# Mutating a minibinder against an ArnR1-like winged helix-turn-helix protein

The target is an ArnR1-like winged helix-turn-helix domain-containing protein from Archaeoglobales, and the sequence here may be one domain of it.

Target sequence: MEELIGHITSNRSKIKVLEVLSRKSADIRTISKITRIPLKILEGVVKELEADGILRDEDGELKITERGLRVIANLKGI

Starting minibinder, 67 residues: MRSREERERQFEELWRLYSEVIPDADSDDYRMFYRLKDSMSDREFREFYREVRRELLRNLRELRRSR

The predicted pose of the binder on its target:
């Protein structure tokens, strides 16, 4: 868990994606617009976050998981 | 000096542009970006470069206009 948190929180692109999804679910194009991460790069970011169990894809709508919420809570000072 | 050096030059250009759009991107973001590059054939990278560069330049124009 600590190693996973360190991996994610040291990647600014992943943090930006998690910050968006902590507030609302969204499709990848919406996240791309909000974060300004190009779509093809964002696809790679999302794939890595899915592999770590941080977000899930529900029919094109990306949602943060409980594990992902723990990562965000850790970043905000816990 | 053909495709390998051109590919490396293009990759570094994309990273530079990415860092302007996402100025707090650091070494872990770079390594992730590098992994994406390494996963591609030369043809795939050329298409990736064209599309990503276009998006980054558009995002930079929008950022500069909103100032």
């Amino acid at each position: 868990m600590e190693e996973l948190i360190g991996h994610i929180t040291s990647n600014r692109s992943k943090i930006k994606v998690l910050e968006v999804l902590s507030r609302k679910s969204a499709d990848i194009r919406t996240i791309s617009k909000i974060t300004r991460i190009p779509l093809k790069i964002l696809e790679g970011v999302v794939k890595e976050l899915e592999a770590d169990g941080i977000l899930r894809d529900e029919d094109g709508e990306l949602k943060i998981t409980e594990r992902g919420l723990r990562v965000i809570a850790n970043l905000k000072g816990i | 000096m053909r495709s390998r050096e051109e590919r490396e030059r293009q990759f570094e250009e994309l990273w530079r542009l990415y860092s302007e759009v996402i100025p707090d991107a650091d070494s872990d973001d770079y390594r992730m970006f590098y992994r994406l590059k390494d996963s591609m054939s030369d043809r795939e990278f050329r298409e990736f470069y064209r599309e990503v560069r276009r998006e980054l330049l558009r995002n930079l124009r929008e950022l500069r206009r909103s100032r």

The site on the target has a polar stretch, S10 to K16, and a second stretch, S32 to E48, where nonpolar I37, P38, I41 and V45 lie among charged residues. The binder meets it with three helices and the loop between the first two.

All structures and binding effects described here are computed rather than measured. Each step mutates the parent sequence, meaning the best design so far.

## Step 1: E55L

With E55L, in binder helix 3, predicted affinity falls sharply. The glutamate rests against target P38 and hydrogen-bonds to the backbone of L39, a bond that a leucine side chain cannot make. The mutant cannot be placed reliably on the target, so blaming that bond is only an inference. The parent sequence stays.

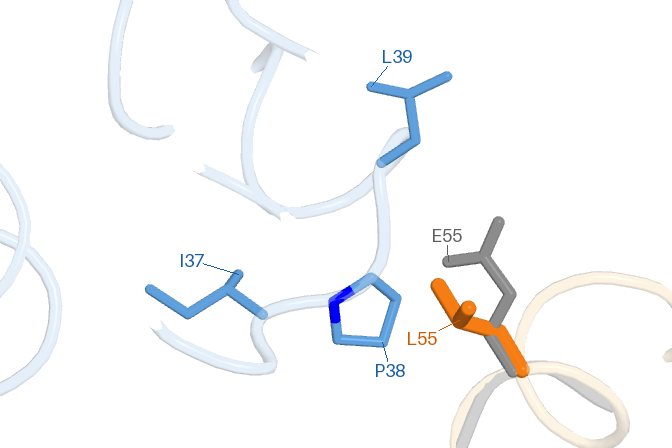
E55L laid onto the earlier pose near target I37, P38 and L39, with the old side chain gray, the new one orange and target residues blue. In every panel, a dashed line is a polar contact in that particular model; some don't hold up in repeat predictions, and the text doesn't count them.

## Step 2: D24E and F33A

Pairing D24E in the loop with F33A in helix 2 leaves predicted affinity about the same. Glutamate keeps the aspartate's charge, its salt bridge to target K16 and its contact with R12. Alanine gives up the ring's contact with target I41, while binder M32 gains target G44 and loses N11. Neither mutation is kept.

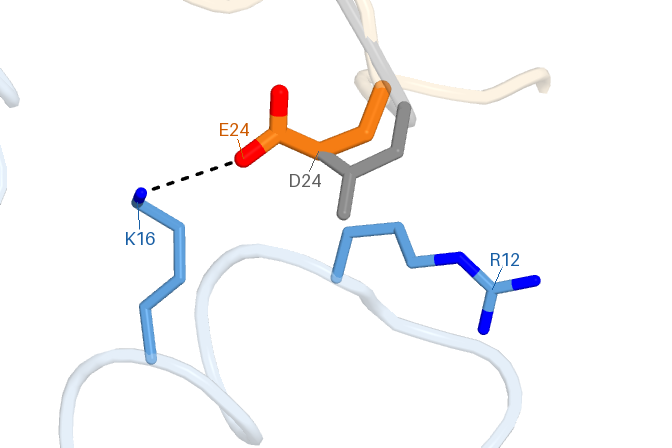
D24E beside target R12 and K16.

## Step 3: D28G

D28G, early in helix 2, makes a better predicted binder. The aspartate touches and hydrogen-bonds to target S10, whereas glycine uses its own backbone to bond with the S10 backbone and with N11. Removing the side chain probably lets the main chain approach more closely. Binder D24 also gains a salt bridge to target R12. D28G enters the parent sequence.

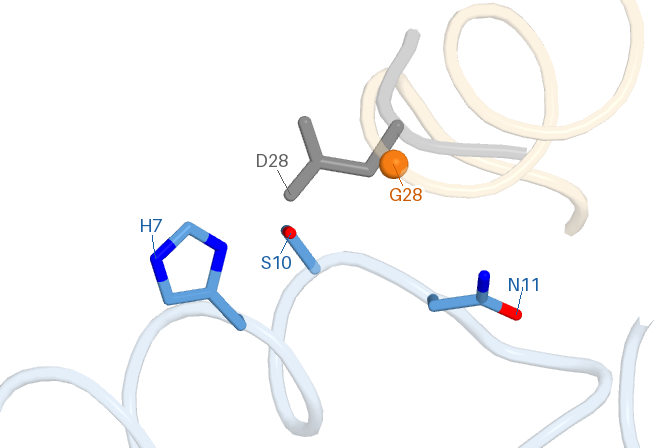
D28G with target H7, S10 and N11.

## Step 4: E55L

When E55L is made with G28 in place, the modelled interaction gets weaker. Leucine still touches target P38, but the hydrogen bond to the L39 backbone is gone, and binder Y18 loses contact with P38. Both tests of this mutation suggest that nonpolar contact cannot replace the glutamate's bond. E55 stays.

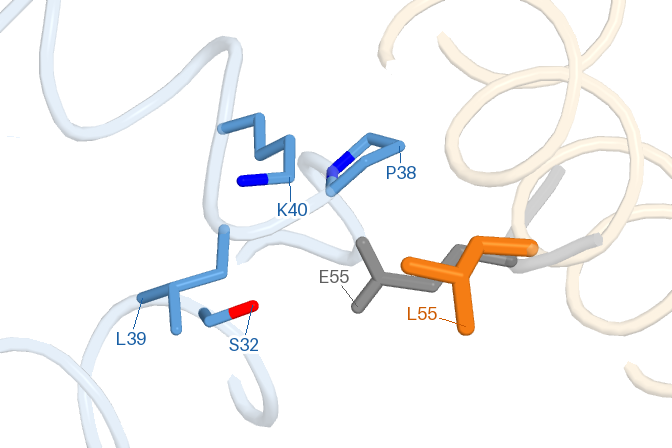
E55L among target S32, P38, L39 and K40.

## Step 5: I22Q

The loop mutation I22Q is expected to enhance affinity. Isoleucine lies against target I37, while glutamine hydrogen-bonds to K16 and to the backbone of T35 and R36. An amide both donates and accepts hydrogen bonds, which may suit it to linking the two stretches of the site. Although binder Y18 loses its bond to target S13, I22Q is carried forward.

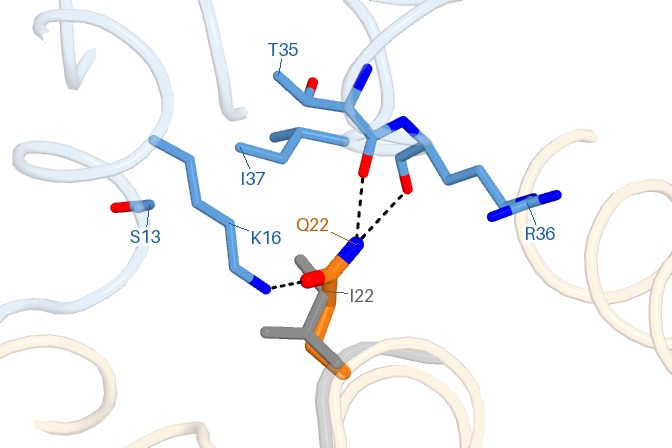
I22Q with target K16, T35, R36 and I37.

## Step 6: G28S

G28S gives a poorer predicted binder. Serine touches and hydrogen-bonds to target N11, but glycine's backbone bond to S10 disappears, and neighbouring binder D29 loses its hold on target R12. As with aspartate, a side chain here seems to obstruct the close backbone fit. The parent sequence keeps glycine.

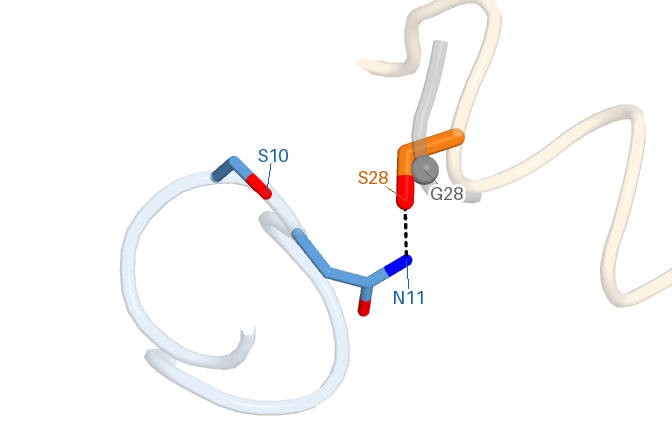
G28S next to target S10 and N11.

## Step 7: R35M

After R35M in helix 2, the modelled interaction is essentially unchanged. Arginine forms a salt bridge with target E48 but also sits near the positive K14, while methionine only grazes E48. Binder R31 takes over both the attraction and the repulsion, which may explain the even result. The mutation is not adopted.

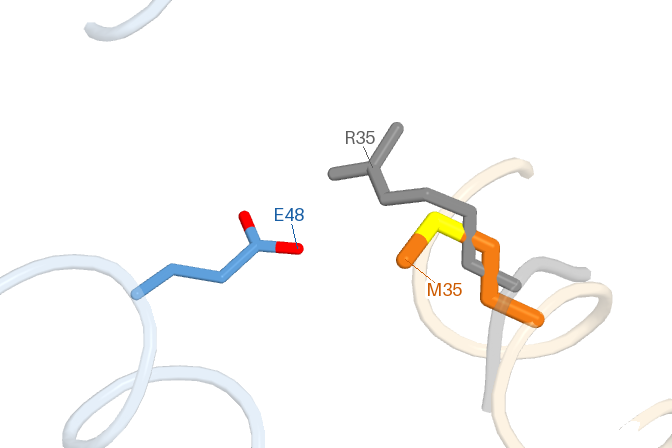
R35M near target E48.

## Step 8: L56F

L56F, in helix 3, is expected to reduce affinity greatly. Leucine sits against target P38. The phenyl ring reaches both P38 and I41, but binder Y18 loses contact with those same residues. The larger side chain may be crowding out its neighbour, so a local gain can cost the interface as a whole. L56 stays.

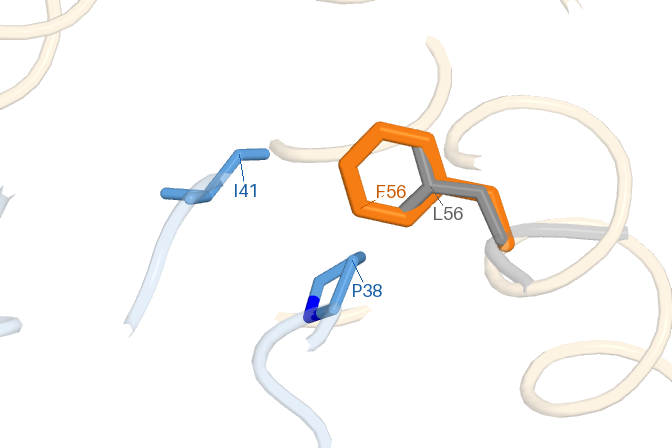
L56F against target P38 and I41.

## Step 9: L56M

With L56M, predicted affinity falls. Methionine touches target P38 as leucine does, and the contacts offer no clear explanation. Perhaps compact, branched leucine fits this space better than either a flexible chain or a ring. The parent sequence is unchanged.

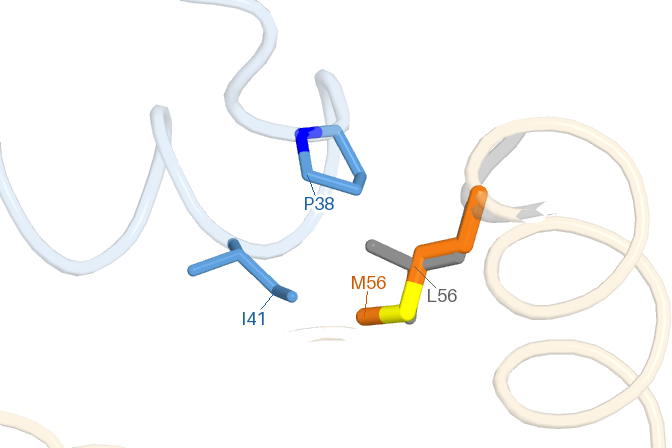
L56M with target P38 and I41.

## Step 10: D24N and F33W

The design carrying D24N and F33W is about as likely to bind as its parent, by the model. Neutral asparagine loses the salt bridges to target R12 and K16. Tryptophan keeps the contact with target I41, which binder L36 now touches and binder Y18 and V52 leave. The effects may be small or may cancel, and neither mutation is retained.

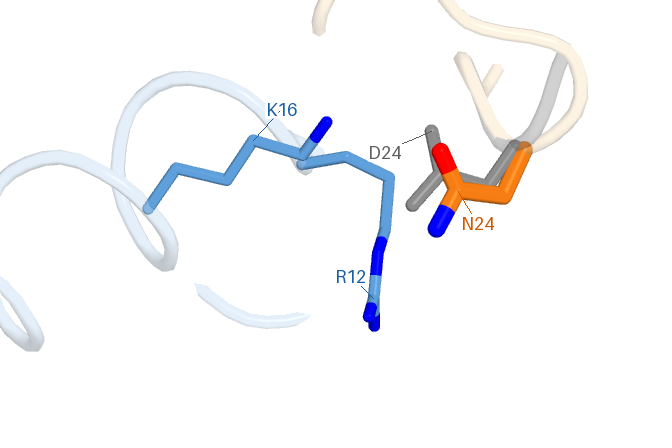
D24N beside target R12 and K16.

## Step 11: Q22N and D29Y

Together, Q22N and D29Y make a much poorer predicted binder. The shorter asparagine still bonds to target K16 but no longer reaches the T35 and R36 backbone. In helix 2, D29 hydrogen-bonds to target S13 and the backbone of R12 and S13, whereas tyrosine merely leans on S13 and I41. Either loss could be responsible, and both mutations are dropped.

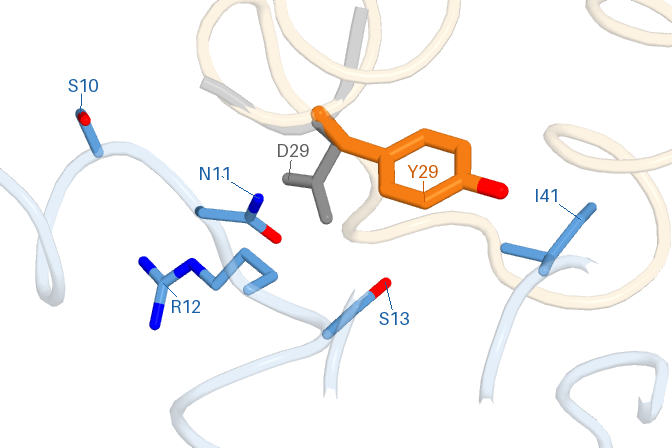
D29Y with target S10 through S13 and I41.

## Step 12: D29S and R35Y

Combining D29S with R35Y makes the modelled interaction far weaker. Serine only brushes target S10 through S13, where aspartate is anchored by hydrogen bonds. Tyrosine loses the salt bridge to target E48 and finds no lasting partner. Since R35M is tolerated, D29S is the likelier cause, though this step does not isolate it. The parent sequence stands.

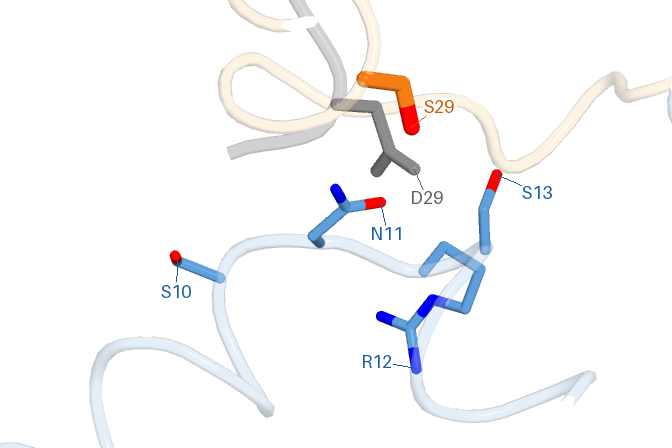
D29S alongside target S10, N11, R12 and S13.

## Step 13: A25E and G28E

With A25E in the loop and G28E in helix 2, predicted affinity falls steeply. A25 has only a glancing contact with target R12, and E25 has no stable one. E28 touches target N11 but lacks glycine's backbone bonds, and binder D29 loses its bond to the target R12 backbone. This fits a preference for glycine, although A25E may contribute. Neither is kept.

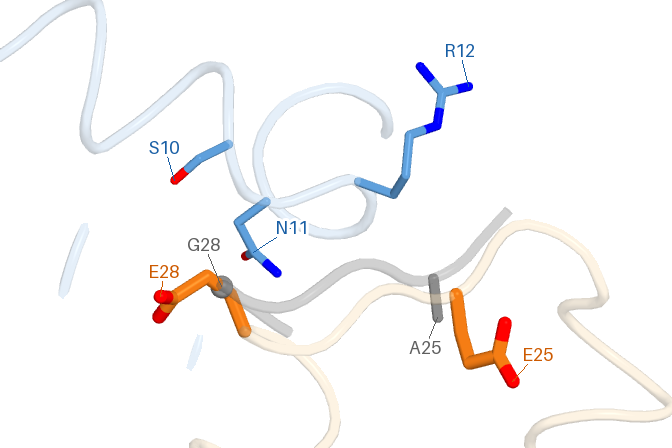
G28E and A25E near target S10, N11 and R12.

## Step 14: M1S and F33M

M1S and F33M yield a design that is more likely to bind, by the model. Position 1 makes no lasting target contact before or after. M33 touches target I41 as phenylalanine does, and binder L36 gains contact with target G44. Flexible methionine may help helix 2 settle, but the contacts change little and neither mutation is tested alone. Both join the parent sequence.

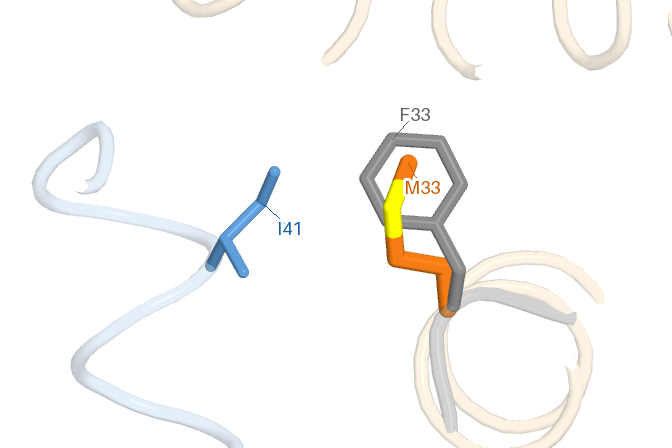
F33M against target I41.

## Step 15: D26N and M32G

D26N in the loop plus M32G in helix 2 is expected to reduce affinity substantially. Position 26 only skims the target in either form. Glycine removes methionine's contacts with target V45 and E48, the binder shifts, and G28 loses its bonds to target S10 and N11. Lost packing or a less stable helix could explain this, though D26N is not ruled out. The pair is discarded.

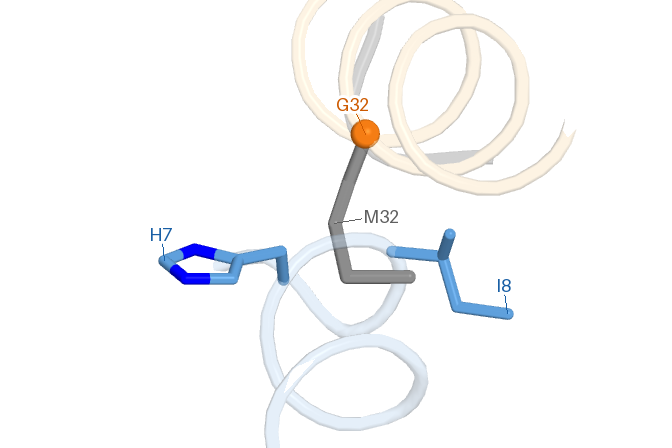
M32G near target H7 and I8, with the old binder laid onto the new pose.

## Step 16: F48L

F48L, in helix 3, leaves predicted affinity roughly level. Phenylalanine touches target K40 and I41, while leucine reaches only K40. Binder L36 picks up contact with I41 and may compensate. The parent sequence keeps F48.

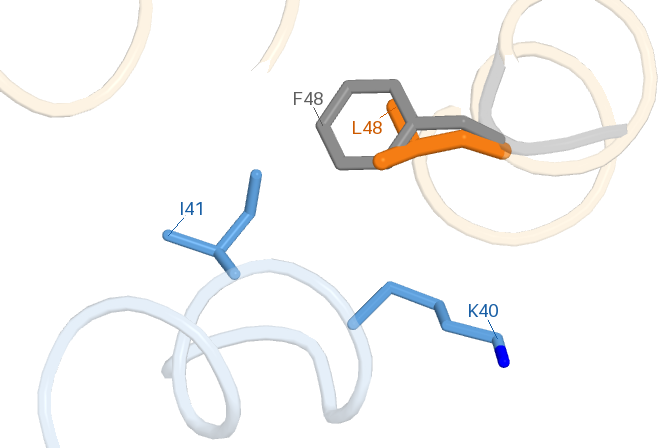
F48L beside target K40 and I41.

## The final design: M1S, I22Q, D28G and F33M

The best design comes from step 14. It is a far better predicted binder than the start, and its interface is modelled with confidence.

Final sequence: SRSREERERQFEELWRLYSEVQPDADSGDYRMMYRLKDSMSDREFREFYREVRRELLRNLRELRRSR

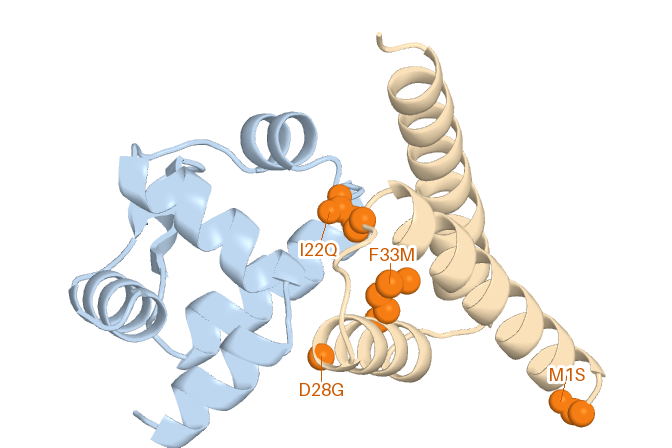
The final complex, with the target pale blue, the binder pale orange and side chains that differ from the start as orange spheres.

## What this target wants from a binder

The predictions favor hydrogen bonds to the target's backbone. Along target S10 to S13, that means glycine at binder position 28 and, judging from paired mutations, aspartate at 29. Glutamine at 22 links target K16 to the T35 and R36 backbone, and glutamate at 55 reaches the L39 backbone.

Around target P38, I41 and V45, they favor nonpolar contact without crowding, supplied by binder Y18, M32, M33, V52 and L56. Binder positions 24, 33, 35 and 48 appear more tolerant, and individual salt bridges can be lost at little predicted cost when other contacts change too.

The substitutions to avoid, by these predictions, are side chains at 28, leucine at 55, and phenylalanine or methionine at 56. Shortening Q22, replacing D29 and stripping the side chain from M32 also look unfavorable, though each is seen only alongside another mutation.